Designing a minibinder against a Limosilactobacillus acylphosphatase

Target acylphosphatase sequence: MINYHIKVSGMVQGVGFRWSTYQLAQKLGLTGFVKNLPNGQVYIVVQGPSQAMHKFLQAIKDDSITPYGHIEHYDVTPANLGEYASFKISTDW

Starting minibinder sequence, 71 residues: MFEERLEIRLNPFRRSAELLERKIREFIESGGDEKILKEIFYTLGMMYVLLEDIKQAIKEEIERRKEEENN

Computed backbone of the complex, before any changes:
């Protein structure tokens, strides 16, 4: 069980990034959440098996999450969070 | 200040609604191109998330006003 915090910067709010992240996580069987931050970043908590996680991270590296936005920078850090039962989009700002 | 916080969420919603209208016109003109249909459903998903953002902004303003009335 791998557990990460990811912060993504660029043209990532208002372009379907959270929706696409949700769809990818669902496809890969990953759990966690995604939300917009007030500073314009998108914050992702993502948990799951290493193979699924590798595919998820590759989409971020390839800037292939959304066709309408653009990732300029991202940070991935290990997380120490409890288990999530599903992947959700958070509207908490 | 609330107006500004609301506009941050409304502007992407307006843009996505305009995009949806354009994609529907393109779909009709193409005679039902499935690639454009996928773009329409993507736009609808994006609009769903943006609508929830707007609802959250309204909830936060209601709570802020209740706190002001209690001070």
């Amino acid at each position: 069980m791998i557990n990460y915090h990811i912060k993504v910067s660029g043209m990532v709010q208002g372009v379907g990034f959270r929706w696409s992240t949700y769809q990818l996580a669902q496809k890969l069987g990953l759990t966690g959440f995604v939300k917009n931050l007030p500073n314009g970043q998108v914050y992702i908590v993502v948990q799951g098996p290493s193979q699924a996680m590798h595919k998820f991270l590759q989409a971020i590296k390839d800037d292939s999450i959304t066709p309408y936005g653009h990732i300029e920078h991202y940070d991935v850090t290990p997380a120490n969070l409890g288990e999530y039962a599903s992947f959700k989009i958070s509207t908490d700002w | 200040m609330f107006e500004e916080r609301l506009e941050i969420r409304l502007n992407p919603f307006r843009r996505s609604a305009e995009l949806l209208e354009r994609k529907i016109r393109e779909f009709i003109e193409s005679g039902g191109d499935e690639k454009i249909l996928k773009e329409i459903f993507y736009t609808l998903g994006m609009m769903y998330v943006l609508l929830e953002d707007i609802k959250q902004a309204i909830k936060e303003e209601i709570e802020r006003r209740k706190e002001e009335e209690n001070n």

The site on the target combines helix residues Arg18, Trp19, Ser20 and Gln23, strand residues Asn36 and Ile89, and three loop stretches: Gly14 to Gly16, Thr66 to Tyr68, and Thr91 to Trp93. All structures here are predictions, and each verdict on binding is computed from them rather than measured. The starting design has no reliable placement on the target.

Design 1 combines R9F in the binder's first helix with Q56E in its second, and predicted affinity is lower than at the start. An aromatic ring replaces a positive charge, and an acid replaces a neutral amide. Neither design docks convincingly, so contacts cannot explain the difference. Both changes are dropped.

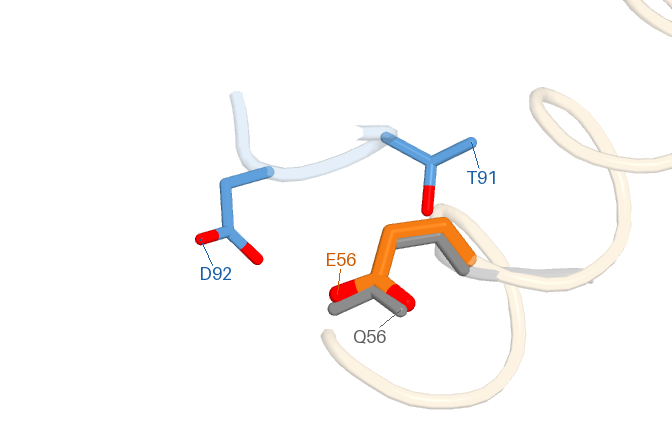
The Q56E change, with the old side chain in gray, the new one in orange, and target residues Thr91 and Asp92 in blue. Dashes in these pictures mark polar contacts in a single prediction; a bond that most other predictions lack is treated as absent in the text.

Design 2 makes Y42F and E60R, both in the second helix, and the pair is expected to help. The binder now takes a defined position. Its Phe42 lies against the target's Gly16, Trp19, Ser20, Pro67 and Tyr68, while its Arg60 forms a salt bridge with target Asp92. A ring without a hydroxyl may suit that largely nonpolar pocket, and a positive side chain complements aspartate where glutamate would be repelled. The changes come together, so neither can take the credit alone. Both are carried forward.

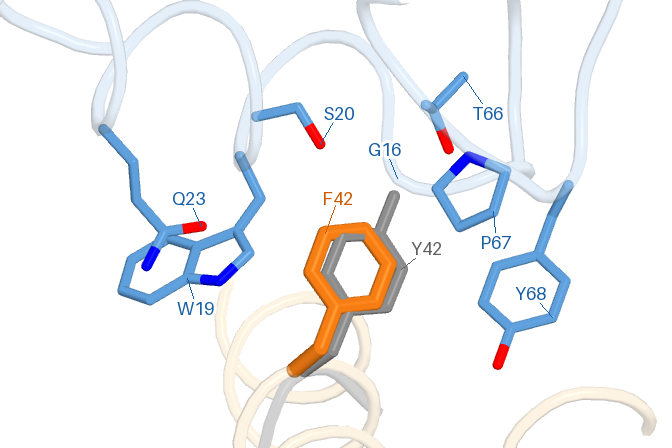
The Y42F change among target residues Gly16, Trp19, Ser20, Pro67 and Tyr68.

Design 3 adds Q56N, and predicted affinity is much higher. Binder Gln56 only grazes the target's Thr91, whereas Asn56, the same amide on a side chain one carbon shorter, rests against it. Binder Glu52, a helical turn away, also gains contact with Thr91. The shorter side chain plausibly lets this part of the helix fit more snugly against the target loop. This becomes the best design so far.

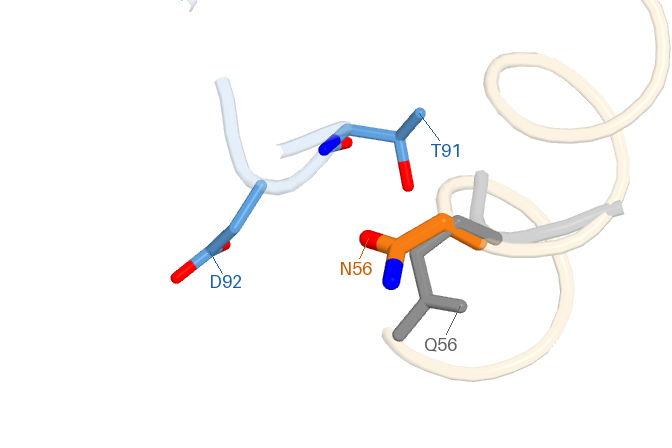
The Q56N change beside target Thr91 and Asp92.

Design 4 tries E52L in the second helix, which is predicted to be very damaging. Binder Glu52 sits against target Thr91, but leucine hardly reaches it. The binder's Val49 gains contact with target Arg18, yet its Ile8 and Arg9 both lose their hold on target Trp93, including a hydrogen bond to the backbone. This suggests a shift in the binder's seating that costs the first helix its grip. Glu52 stays.

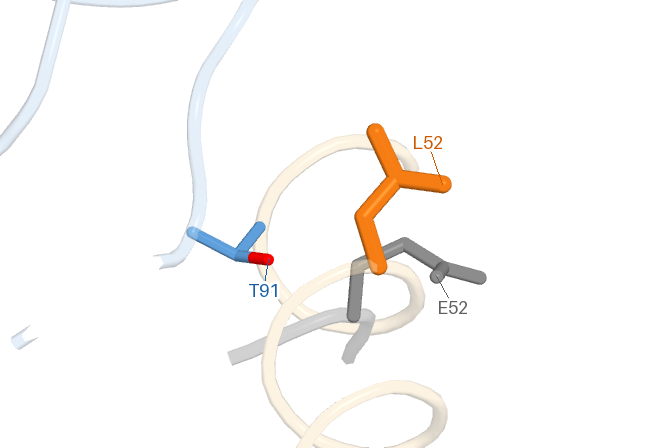
The E52L change next to target Thr91.

Design 5 pairs R9F with N56E and is expected to hurt badly. In the best design so far, binder Arg9 lies along target Trp93 and hydrogen-bonds to its backbone, and binder Asn56 meets target Thr91. The variant has no dependable binding position. Phenylalanine's side chain cannot donate that hydrogen bond, and glutamate may be unwelcome near the target's Asp92, but the two effects cannot be separated. Neither change is kept.

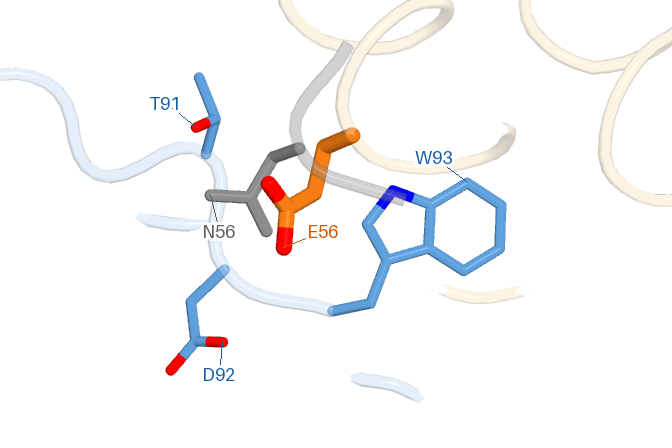
The N56E change with target Thr91, Asp92 and Trp93.

Design 6 makes V49I in the second helix, and predicted affinity is lower. Isoleucine touches the same target residues as valine, Trp19 and Ile89, but binder Phe42 loses its contact with target Pro67. Valine may already fill the available space, so that an extra carbon nudges the helix and loosens the packing two turns away. Val49 is retained.

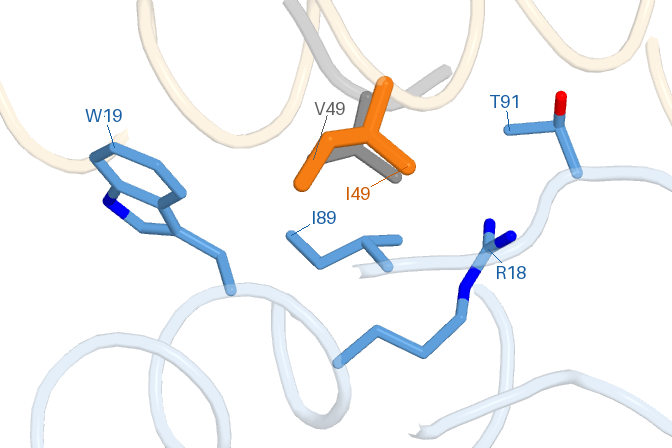
The V49I change facing target Arg18, Trp19, Ile89 and Thr91.

Design 7 introduces T43V, also in the second helix, and is predicted to be advantageous. Binder Thr43 makes only glancing contact with target Tyr68, while Val43 packs against it. The two side chains are similar in shape, but valine has a methyl in place of the hydroxyl, which probably makes a better partner for the aromatic ring. The change joins Y42F, E60R and Q56N in the best design so far.

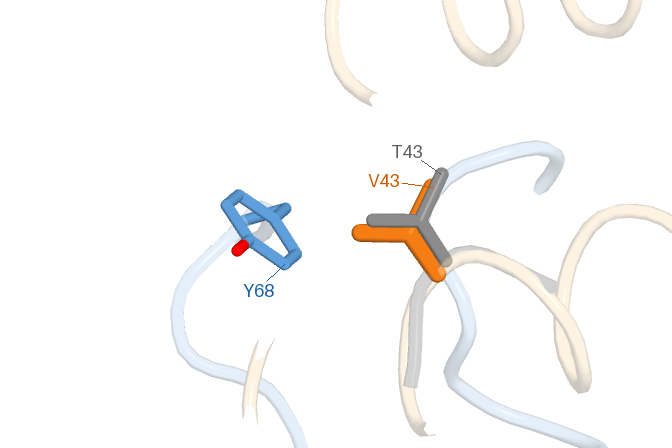
The T43V change beside target Tyr68.

Design 8 carries L50K in the second helix, and predicted affinity is far lower. Binder Leu50 only brushes the target's Gly14 and Arg18, yet with lysine the binder can no longer be placed with confidence. A likely reason is the cost of a positive charge close to target Arg18, so even a lightly touching position can be sensitive to chemistry. Leucine stays.

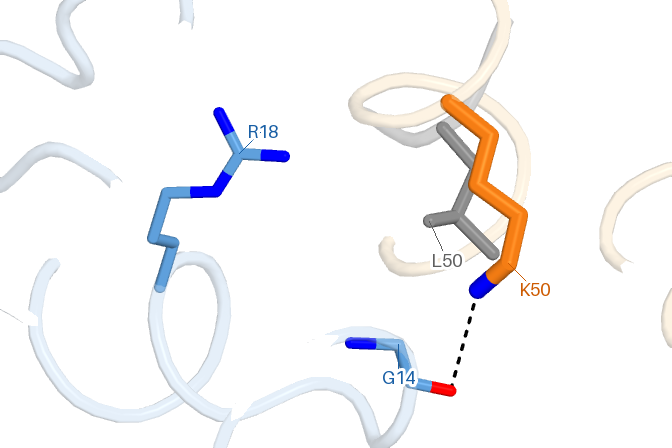
The L50K change near target Gly14 and Arg18.

Design 9 combines K23F in the first helix with F42D in the second, a pair predicted to be severely damaging. Beforehand, binder Lys23 just skims target Tyr68, and binder Phe42 fills the pocket between target Trp19 and Tyr68. Afterward there is no settled complex. Putting a small, charged aspartate in that pocket seems the likelier cause, though K23F may contribute. Both are discarded.

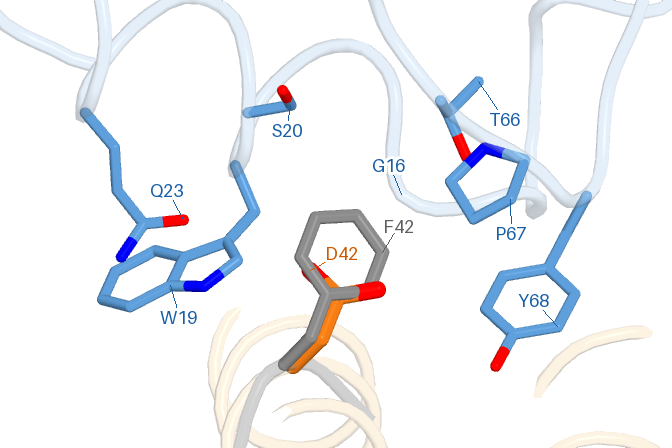
The F42D change, with the variant laid onto the earlier design's pose, among target residues including Trp19, Ser20, Pro67 and Tyr68.

Design 10 makes N56H, which is expected to hurt. Histidine still contacts target Thr91, but the surroundings rearrange. Binder Arg9 gains a salt bridge to target Asp92, and binder Asp53 gains a hydrogen bond to that residue's backbone while coming close to its negative charge. Meanwhile the binder's Ile8 and Arg9 stop packing against target Trp93, and its Asp53 against target Thr91. The bulkier ring appears to trade useful packing for a mixed set of polar contacts. Asn56 remains.

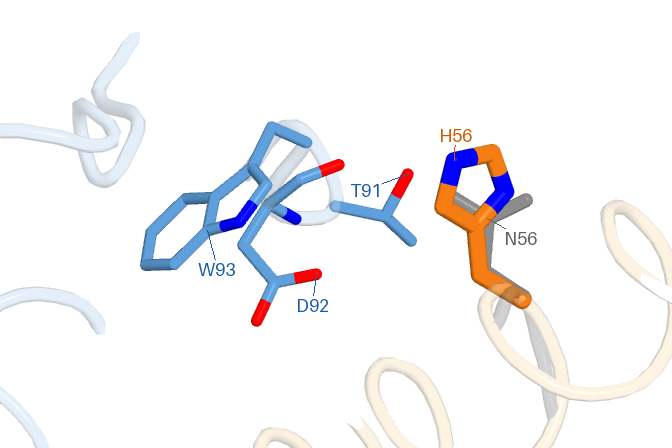
The N56H change alongside target Thr91, Asp92 and Trp93.

Design 11 places two acids in the second helix, F42E and G45D, and predicted affinity is much lower. The ring of binder Phe42 is removed from its pocket, and binder Gly45, which lightly touches target Trp19, acquires a charged side chain. No reliable docking results. Either acid could be costly to strip of water against this aromatic surface, and position 45 may also lack room. Neither is adopted.

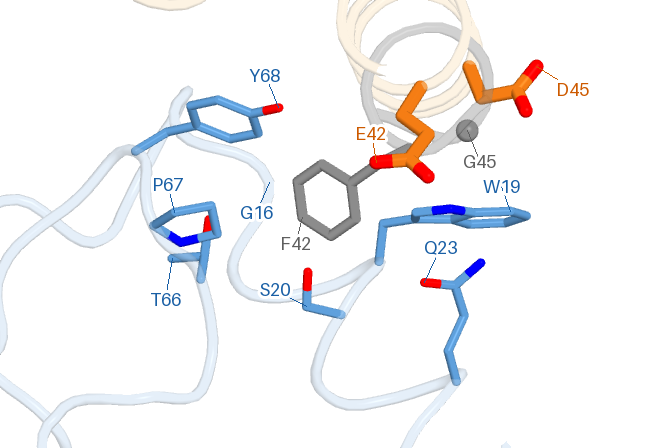
The F42E and G45D changes with target residues including Gly16, Trp19, Ser20, Pro67 and Tyr68.

Design 12 alters neighbours in the first helix with I8F and R9M, and is expected to hurt greatly. Binder Ile8 and Arg9 both lean on target Trp93, whereas neither replacement keeps a consistent contact with the target. Binder Pro12 also leaves target Gly14, and binder Arg60 loses its hydrogen bond to the backbone of target Trp93. Hydrophobic character alone seems insufficient around this tryptophan, although either change could be responsible. Ile8 and Arg9 are kept.

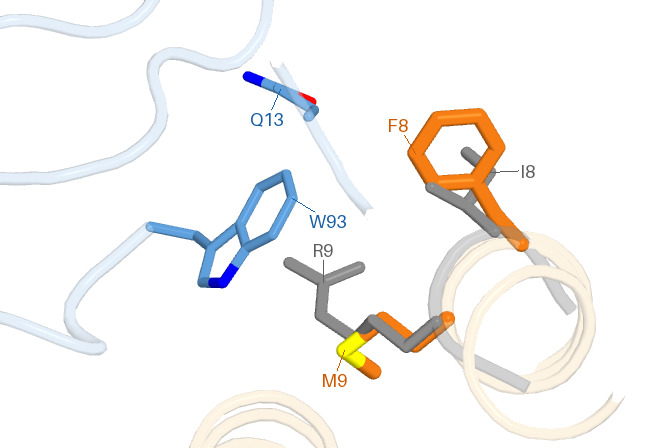
The I8F and R9M changes with target Gln13 and Trp93.

Design 13 joins D53Y to N56E in the second helix and is predicted to be highly damaging. Binder Asp53 forms a salt bridge with target Arg18, packs against target Thr91 and Trp93, and hydrogen-bonds to the latter. With both it and Asn56 replaced, the binder's position becomes uncertain. Tyrosine is large and cannot form the salt bridge, but glutamate at 56 also features in earlier unfavorable pairs, so the blame is unresolved. The pair is dropped.

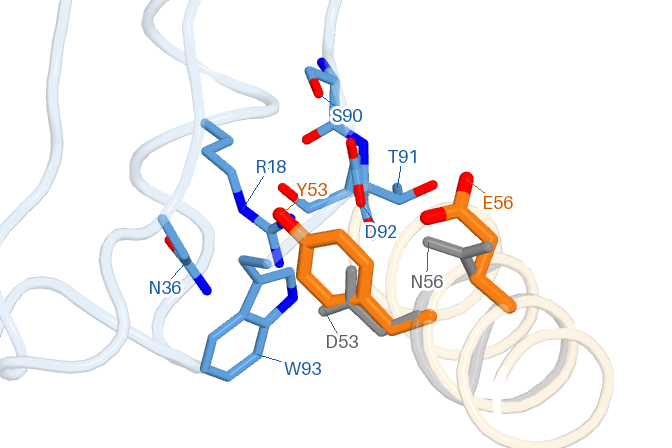
The D53Y and N56E changes, with the variant superimposed on the earlier design's pose, near target Arg18, Asn36 and Ser90 to Trp93.

Design 14 makes D53E alone, and predicted affinity is far lower. Glutamate preserves the negative charge, yet the aspartate's contacts with target Arg18, Thr91 and Trp93 give way to a poorly defined complex. The inference is that reach matters here: one more carbon may carry the carboxylate past the spot where it can serve both the arginine and the tryptophan. The change is not kept.

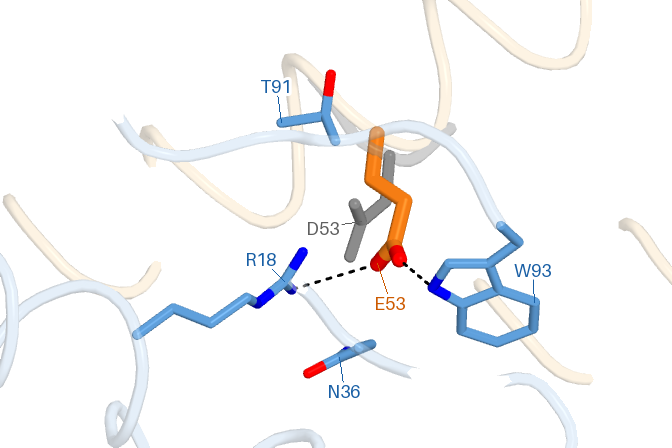
The D53E change among target Arg18, Asn36, Thr91 and Trp93.

Design 15 couples D53E with R60K, and the combination is expected to hurt severely. In the best design so far, binder Arg60 pairs with target Asp92 and hydrogen-bonds to the backbone of target Trp93, complementing the contacts of binder Asp53. Both charges are conserved, but no trustworthy placement emerges. Since D53E has that effect by itself, this says little about lysine at 60. Both changes are set aside.

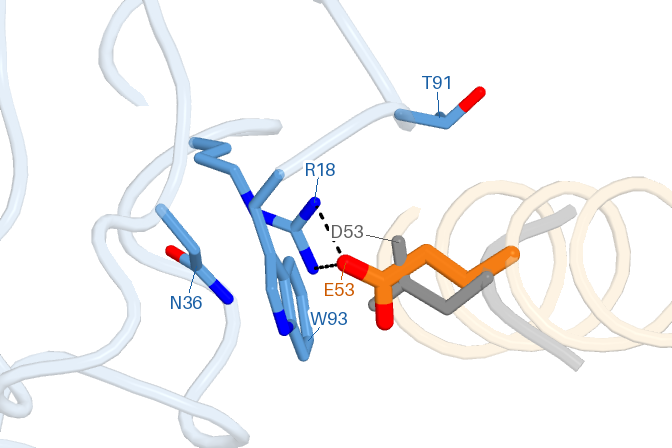
The D53E change in design 15, with target Arg18, Asn36, Thr91 and Trp93.

Design 16 tries D53N, which is predicted to be strongly damaging. Asparagine is close to aspartate in size and can still form hydrogen bonds, but it has no charge for a salt bridge with target Arg18. The binder again lacks a clear position, suggesting that shape without charge is not enough. Asp53 stays.

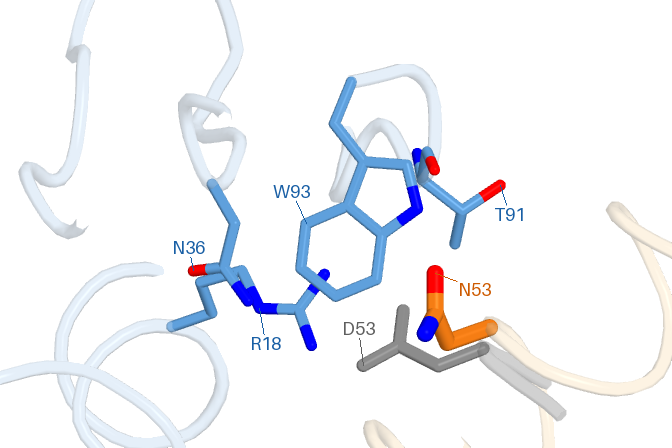
The D53N change beside target Arg18, Asn36, Thr91 and Trp93.

Design 17 reverses the charge with D53R, and predicted affinity is much lower. A long, positive side chain replaces the partner of target Arg18, and no convincing complex forms. Repulsion and crowding are both plausible. Taken together, the replacements at binder position 53 point to a need for both short length and negative charge. This change is also rejected.

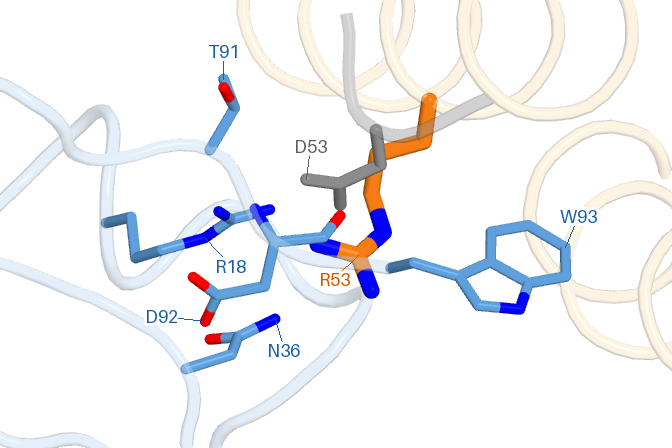
The D53R change near target Arg18, Asn36, Thr91, Asp92 and Trp93.

The best design overall is design 7, which carries Y42F, T43V, Q56N and E60R. Its interface is confidently modelled, and its predicted affinity is far higher than that of the start.

Final minibinder sequence: MFEERLEIRLNPFRRSAELLERKIREFIESGGDEKILKEIFFVLGMMYVLLEDIKNAIKREIERRKEEENN

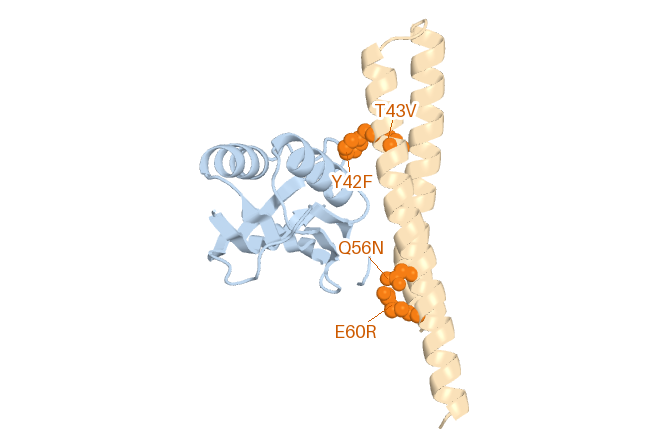
The whole final complex, with the target in pale blue, the binder in pale orange, and the side chains that differ from the start as orange spheres.

The predictions favor a binder that meets this target with a nonpolar patch and a precisely placed polar one. In the nonpolar patch, binder Phe42 occupies the pocket lined by target Trp19, Pro67 and Tyr68. The binder's Val43 and Leu19 cover target Tyr68, its Met46 covers target Val15 and Gly16, and its Val49 meets target Trp19 and Ile89. Valine is preferred to threonine at 43 and to isoleucine at 49, while the roles of Leu19 and Met46 rest on modelled contacts alone.

In the polar patch, the predictions favor aspartate at binder position 53, facing target Arg18 and Trp93, and a compact asparagine at 56 with glutamate at 52 against target Thr91. Binder Arg60 pairs with target Asp92, and the binder's Ile8 and Arg9 hold target Trp93, though these three positions are only ever changed as part of a pair. The predictions disfavor acids around binder positions 42 and 45, lysine at 50, leucine at 52, extra bulk at 49 or 56, and a change of either length or charge at 53.